The target is a bacterial hydrogenase formation chaperone of the HypC/HybG/HupF family.

Target sequence: MCLAIPGKIISFEHLKDSPLMAKVSFGGIVKSVCMDWLPDSQVGDYVMVHVGYAISKVDEDEAEETLRLVKEMENQLNNDLNNN

Starting minibinder: SPEEEMLSLLRRVKPRHLEFVKSYMGDKFDEKLEELKKQGASEEKLEELRRMHRAFKEEAERLIRASQ

Computed backbone of the complex, before any changes:
């Protein structure tokens, strides 16, 4: 599955003549993501990632709200179907 | 109802995040179905989960179309 939730840019990886890459955190899992489509991004920005590319910046409050909603959806799935 | 609670949460997702949420939760529904099968859950319980997944997917697709 591709990454489906916003990730936070932790650091940039600068290699000569290479695509701009950043380490992006997704709730504790860190992945390298190509930033060529969002070259003015900064550490701390939230981005949506698709197929290894950051495709848009997202507002921090919106990103955190989406992660909260997804967590609640997961809780509903586990609570409602785990009852005896 | 559990289905209604799930759909209520989905309707609060910003439109630009819907495709990602749909994909993420789709995987979670699939994982849960396999978990229940391994636990020997009744066919009634498995079908309840399938109905919830279908409703979720249809609503997500509706919301995505409405945002275009």
């Amino acid at each position: 599955m591709c990454l489906a939730i916003p990730g936070k840019i932790i650091s940039f990886e600068h290699l000569k003549d290479s695509p701009l890459m950043a380490k992006v955190s997704f709730g504790g899992i860190v992945k390298s993501v190509c930033m060529d489509w969002l070259p003015d991004s900064q550490v701390g920005d939230y981005v949506m990632v698709h197929v290894g590319y950051a495709i848009s910046k997202v507002d921090e409050d919106e990103a955190e709200e989406t992660l909260r909603l997804v967590k609640e959806m997961e809780n509903q799935l586990n609570n409602d179907l785990n009852n005896n | 109802s559990p289905e209604e609670e799930m759909l209520s949460l989905l309707r609060r997702v910003k439109p630009r995040h819907l495709e990602f949420v749909k994909s993420y939760m789709g995987d979670k529904f699939d994982e849960k179905l396999e978990e229940l099968k391994k636990q020997g859950a009744s066919e009634e319980k498995l079908e309840e989960l399938r109905r919830m997944h279908r409703a979720f997917k249809e609503e997500a697709e509706r919301l995505i179309r409405a945002s275009q």

All structures and binding changes here are computed predictions, not lab measurements.

The first mutant changes F20→W in the binder's second helix, and predicted affinity stays about the same. The phenylalanine rests against the target's M48, while the larger tryptophan reaches A4, I5, P6, T66 and V70 instead. Nearby, the binder's H17 loses touch with target V58, so the gains and losses may cancel. The starting sequence remains the working design.

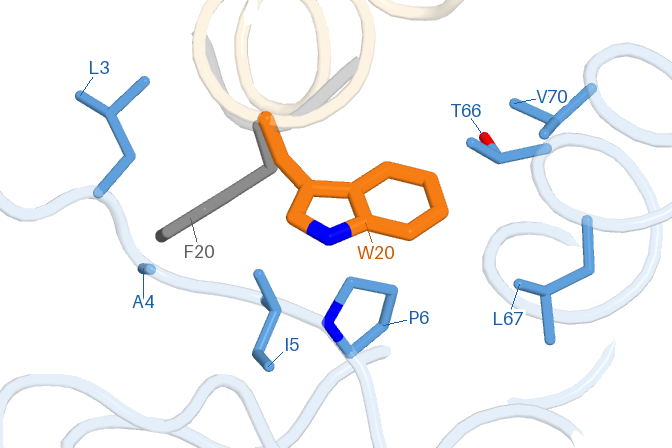
F20→W beside target residues L3 to P6, T66, L67 and V70, with the old side chain in gray, the new one in orange and the target's residues in blue. Here and below, any dashes link polar atoms that lie close in one sampled model; the text counts only contacts that most of the models share.

One turn earlier on the same helix, H17→F increases predicted affinity. Histidine touches the target's V58 and E62 and makes a hydrogen bond to T66. Phenylalanine gives up that bond, stays against E62 and T66, and reaches P6 and M48. Proline and methionine are both nonpolar, so this patch probably suits a hydrophobic ring better than a polar one. The binder's E5 also gains a hydrogen bond to target Q76, though it now sits near the like charge of D80. F17 joins the working design.

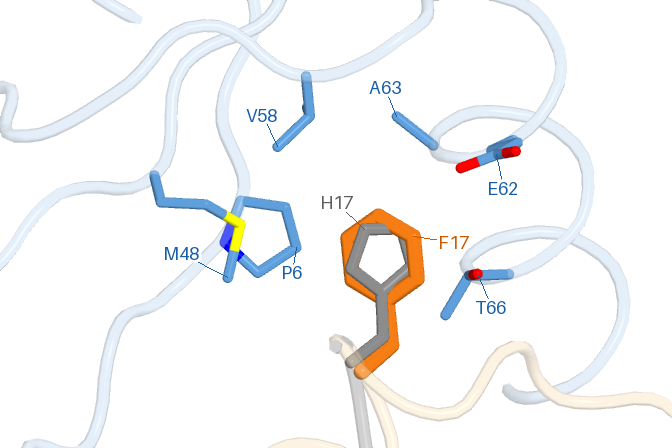
H17→F among the target's P6, M48, V58, E62, A63 and T66.

With P2→K, at the start of the first helix, predicted affinity holds steady. Lysine lies against the target's D80 just as proline does, and the opposite charges form no salt bridge in the model. Elsewhere, the binder's E5 loses its contact and hydrogen bond with target Q76, and binder E48 leaves target L81. The working design keeps its proline.

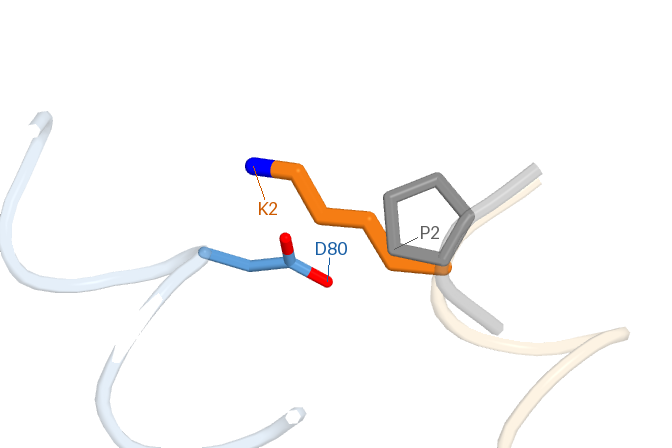
P2→K next to the target's D80.

M25→I, in the second helix, makes no real difference to predicted affinity. Methionine spans the target's M73 and E74, whereas the shorter, branched isoleucine reaches only M73. The binder's F56 also loses its contact with that target methionine. Keeping one hydrophobic side chain against another may be all this position needs. The change is not adopted here.

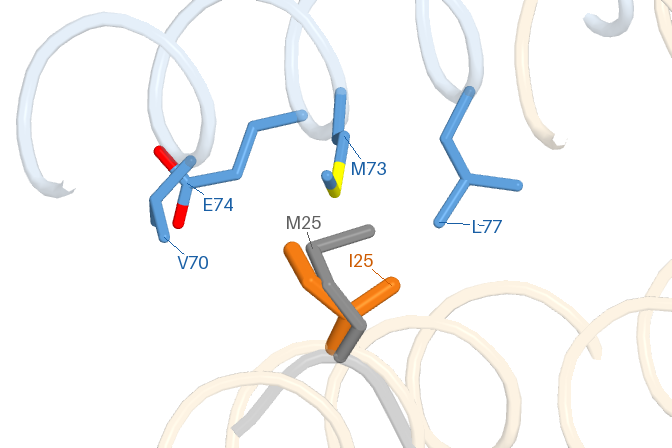
M25→I with the target's V70, M73, E74 and L77.

The next mutant combines F20→W, M25→I and L33→F, all in the second helix, and predicted affinity increases. In the working design, F20 touches the target's I5, P6, T66 and L67; tryptophan keeps all of these and adds V70. I25 again meets only target M73, and position 33 has no stable contact with the target as either residue. Around them, binder L10 comes against target M73 as binder F56 leaves it, binder M6 loses target L77, and binder R12 is no longer close to the positive charge of target R68.

Broader hydrophobic coverage by the tryptophan could help, as could a shift in the binder's own packing. But F20→W and M25→I each made little difference alone, the former before F17 was present, and L33→F has no separate test, so no single change can take the credit. All three enter the working design.

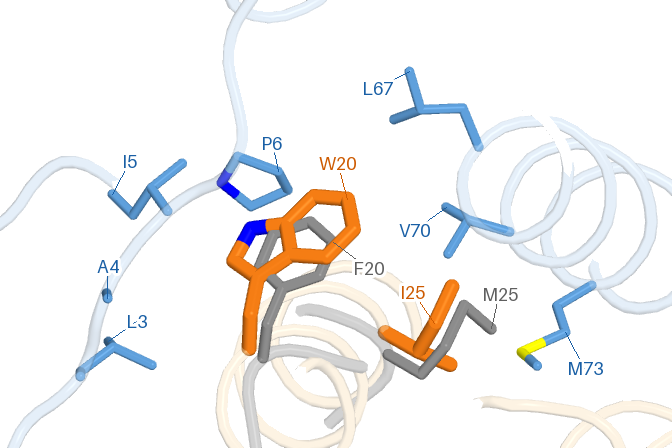
F20→W and M25→I with target residues L3 to P6, L67, V70 and M73.

Making F17→V and Y24→M in the second helix, along with K45→W in the third, sharply decreases predicted affinity. The mutant cannot be placed reliably on the target, so only the old contacts can guide us. F17 covers the target's P6, M48, V58, E62, A63 and T66, a patch that valine is probably too small to span. Y24 makes a hydrogen bond to target E74 that methionine cannot reproduce, and K45 touches target L81 and bonds to the backbone of N83. Any of these could matter, and none of the changes is kept.

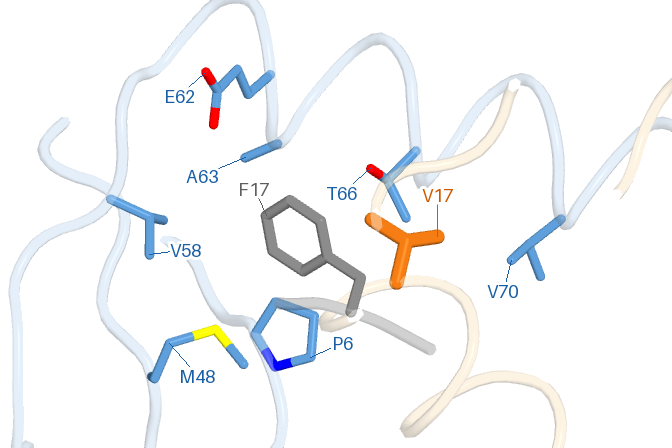
F17→V laid onto the working design's pose, among the target's P6, M48, V58, E62, A63, T66 and V70.

Predicted affinity is essentially unchanged by W20→S. Serine keeps the contact with the target's I5 and picks up L3 and A4, but lets go of P6, T66, L67 and V70. New contacts from binder Y24 to target I5, and from binder V13 to target L69, may compensate. A large ring at position 20 therefore seems dispensable in this setting, although the working design retains W20.

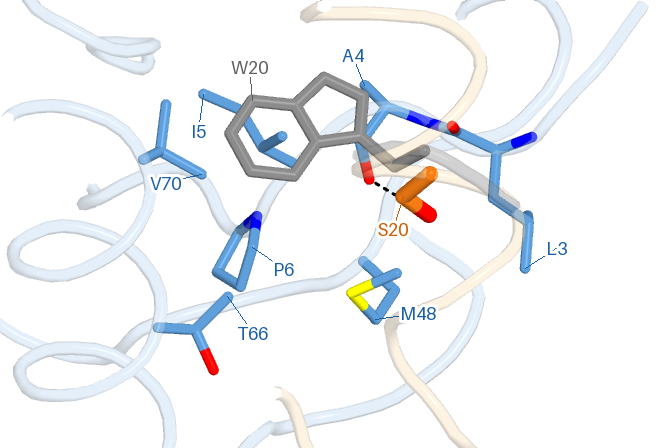
W20→S near target residues L3 to P6, M48, T66 and V70.

In the first helix, L10→M brings a large decrease in predicted affinity. Leucine touches the target's M73, and with methionine there is no dependable model of the complex. Both residues are hydrophobic and similar in size, so the lost contact alone hardly explains the result. Perhaps leucine's branched shape helps hold the binder's helices in position. L10 stays.

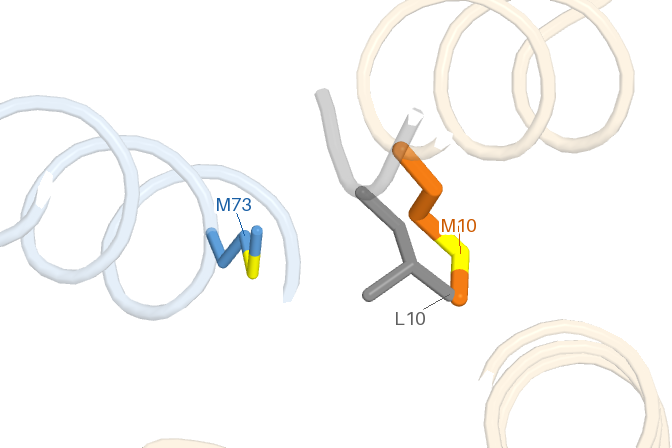
L10→M laid onto the working design's pose, beside the target's M73.

L49→A, in the third helix, leaves predicted affinity about where it was. Even the small alanine still reaches the target's L81. Meanwhile, binder M6 gains contacts with target Q76 and L77, and binder F17 loses target P6. Leucine's extra bulk appears to add little here, but trimming it offers no clear benefit, and the working design is unchanged.

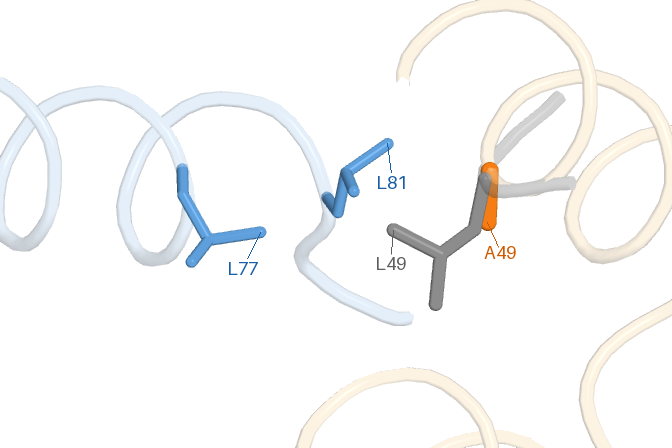
L49→A with the target's L77 and L81.

When F17→H, W20→F and E35→K are made together in the second helix, predicted affinity decreases steeply. Histidine recovers its hydrogen bond to the target's T66 and still touches E62, but loses P6, M48, V58 and A63. Phenylalanine at position 20 gains target A4 while giving up L67 and V70, and neither residue at position 35 has a lasting target contact. The loss of nonpolar contact is a likely cause and agrees with the earlier H17→F result, though the three effects cannot be separated. The mutant is set aside.

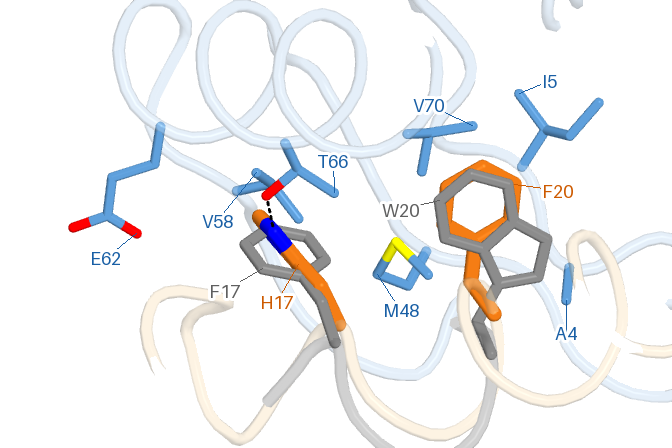
W20→F and F17→H among the target's A4, I5, M48, V58, E62, T66 and V70.

K14→Y, in the loop between the first two helices, greatly decreases predicted affinity. Lysine lies against the target's E62, while the tyrosine mutant has no trustworthy placement to compare it with. The change removes a positive charge beside an acidic residue and puts a bulky ring into a short loop, either of which might be responsible. The working design keeps K14.

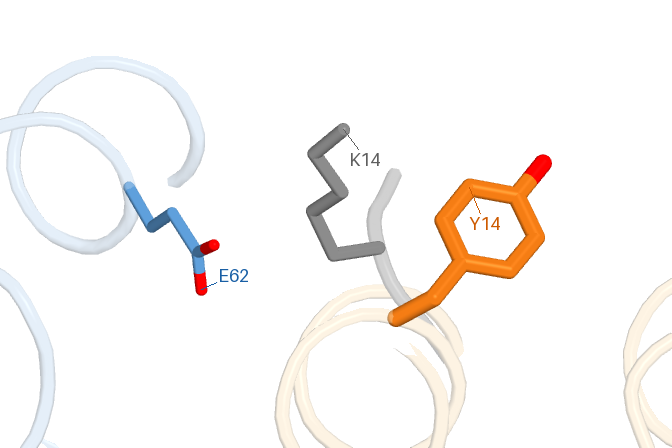
K14→Y laid onto the working design's pose, next to the target's E62.

At the start of the second helix, R16→P increases predicted affinity. Arginine forms a salt bridge with the target's E62, and proline trades it for only glancing contact with M48 and V58. Farther off, binder M6 gains target Q76 and L77, binder K45 gains target N84, and binder L10 loses target M73.

The contacts at position 16 do not account for the gain. Proline restricts the backbone and is often comfortable in the first turn of a helix, so it may steady the segment that presents the binder's F17. P16 is carried into the working design.

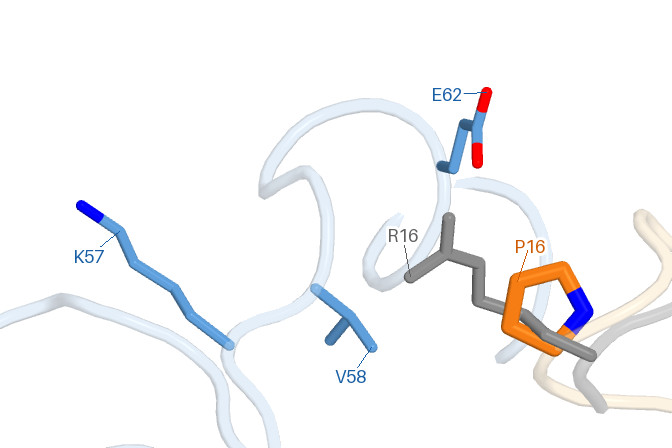
R16→P near the target's K57, V58 and E62.

Next door, F17→I causes predicted affinity to decrease by a wide margin. The ring's extensive contact with the target's P6, M48, V58, E62, A63 and T66 gives way to an isoleucine that merely grazes A4, M48 and T66. Binder W20 also slips from target P6 toward A4, and binder M6 loses target Q76 and L77. Since isoleucine is hydrophobic too, this single change suggests that the site depends on the reach and flat shape of phenylalanine. F17 is retained.

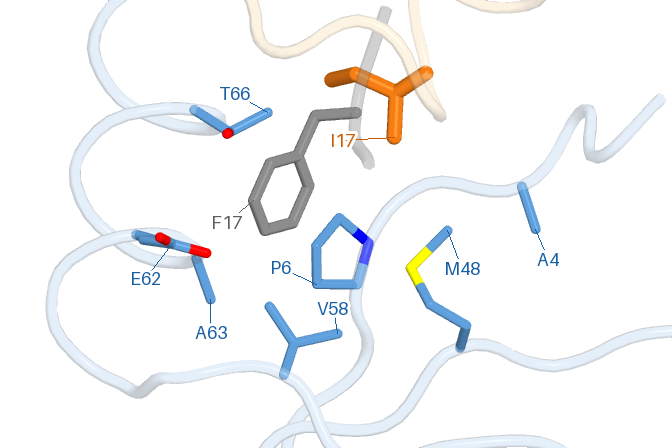
F17→I among the target's A4, P6, M48, V58, E62, A63 and T66.

A mutant with W20→M and K28→N in the second helix and E48→L in the third shows a large decrease in predicted affinity. Methionine keeps the target's I5 and P6 but exchanges T66, L67 and V70 for L3, A4 and M48. N28 makes a hydrogen bond to target E74, which lysine simply leans on, and position 48 only brushes target L81 either way. Binder V21 also loses target V70. Serine at position 20 shed the same helix contacts without a penalty, so that loss alone is a poor explanation, and the cause remains unclear. The working design takes none of these changes.

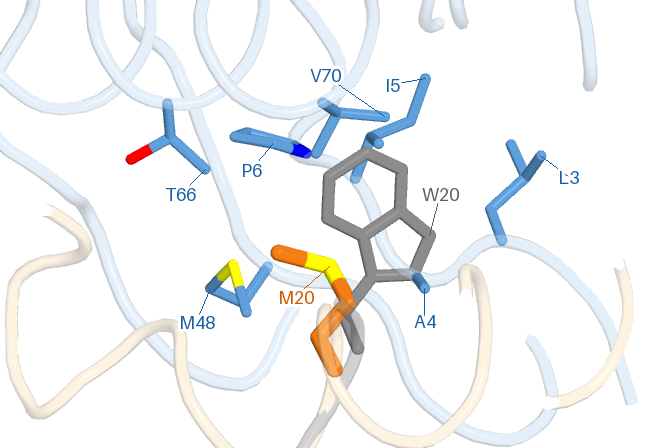
W20→M with target residues L3 to P6, M48, T66 and V70.

Combining E5→R in the first helix, K14→E in the loop and K28→P in the second helix strongly decreases predicted affinity. The binder shifts on the target. R5 loses the hydrogen bond to target Q76 and just skims E72, while positions 14 and 28 lose their hold on target E62 and E74, respectively. The binder's contacts through M6 to target L77 and through L49 to target L81 go too, as does K32's hydrogen bond to target N82.

A glutamate at position 14 could repel the target's E62, and a proline in mid-helix, unlike one in the first turn, tends to disrupt backbone hydrogen bonding. Neither effect is isolated here, and all three changes are dropped.

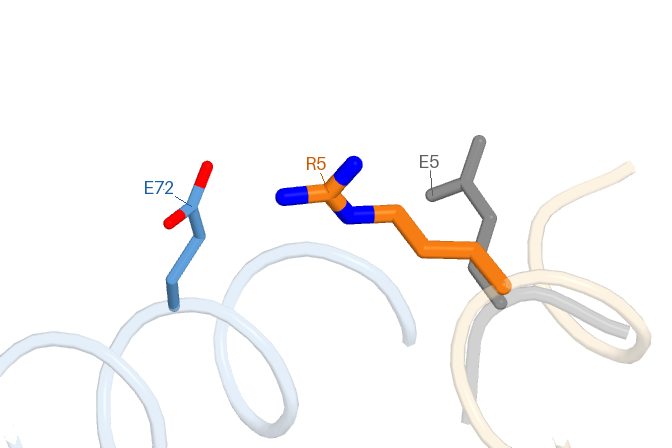
E5→R beside the target's E72, with the working design laid onto the mutant's pose.

P2→G has little effect on predicted affinity. Proline sits against the target's D80, whereas glycine makes only faint contact with it, and binder M6 loses target Q76. Together with the lysine mutant, this suggests that the tip of the first helix is tolerant of quite different residues. P2 remains in the working design.

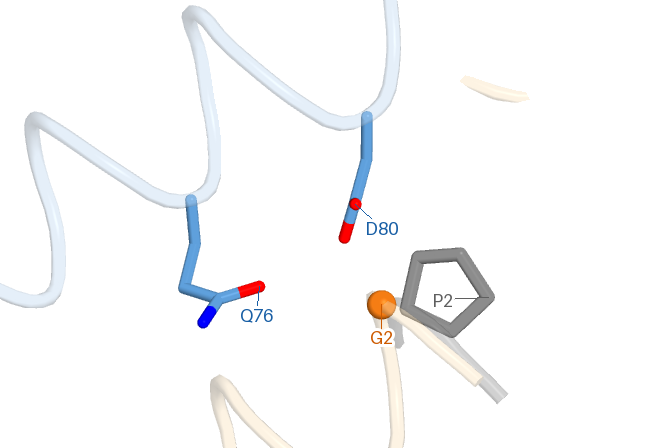
P2→G with the target's Q76 and D80.

With P16→W, predicted affinity decreases substantially. In place of proline's light touch on the target's M48 and V58, tryptophan lies against E62 and makes a hydrogen bond to it. Binder L10 regains target M73, and binder M6 loses target Q76. Both arginine and tryptophan engage the target more directly than proline does, yet both fare worse, which fits the idea that position 16 matters mainly for backbone shape. Proline stays.

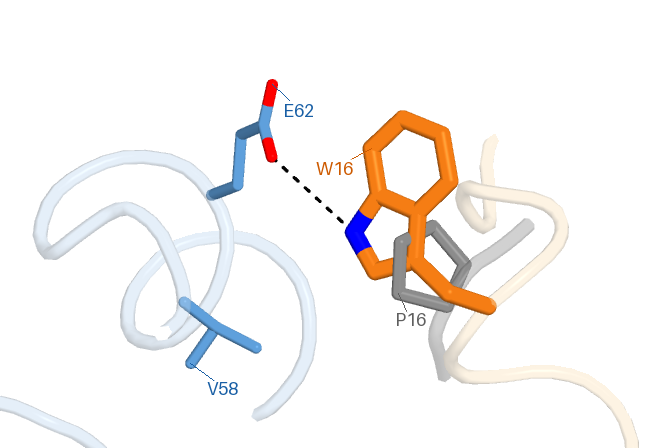
P16→W near the target's V58 and E62.

The best design overall carries R16→P, H17→F, F20→W, M25→I and L33→F. Its predicted affinity is far higher than that of the starting binder, and its interface is modelled with confidence.

Final sequence: SPEEEMLSLLRRVKPPFLEWVKSYIGDKFDEKFEELKKQGASEEKLEELRRMHRAFKEEAERLIRASQ

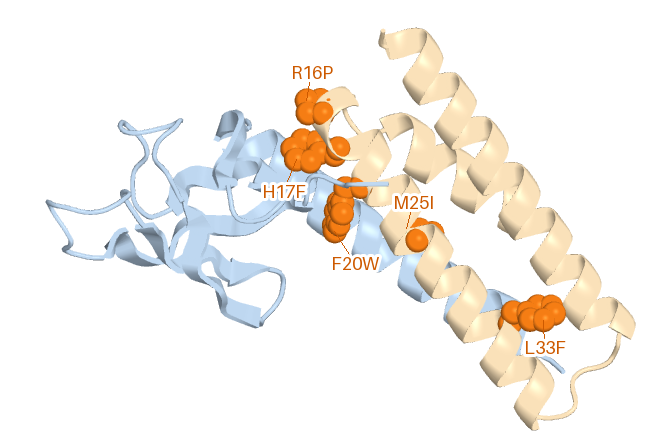
The whole final complex, with the target in pale blue, the binder in pale orange and the side chains that differ from the start as orange spheres.

For this target, the predictions favor a binder that covers the nonpolar face of the helix running from E62 to N82 and reaches onto the neighboring strand residues I5, P6, M48 and V58. The clearest preference is for phenylalanine at binder position 17, where it bridges strands and helix. Polar histidine and branched isoleucine both do worse there. The binder's W20 extends that coverage, though serine serves about as well. Along the target helix, the binder's M6, L9, V21, I25, F29 and F56 supply hydrophobic contact with the stripe formed by target V70, M73 and L77, and either leucine or alanine at position 49 can meet target L81.

Polar contacts border this stripe. The binder's E5, Y24 and K32 make hydrogen bonds to the target's Q76, E74 and N82, respectively, and binder R12 forms a salt bridge with target E65, although none of these is tested alone. The predictions also favor proline at binder position 16, lysine at 14 and leucine at 10, possibly in part for the shape they give the binder, while position 2 is forgiving. They argue against replacing F17 with a smaller side chain, placing bulky aromatics at 14 or 16, or swapping L10 for methionine. On weaker evidence from a combined mutant, an acidic residue at 14 and a proline in the middle of the second helix are also best avoided.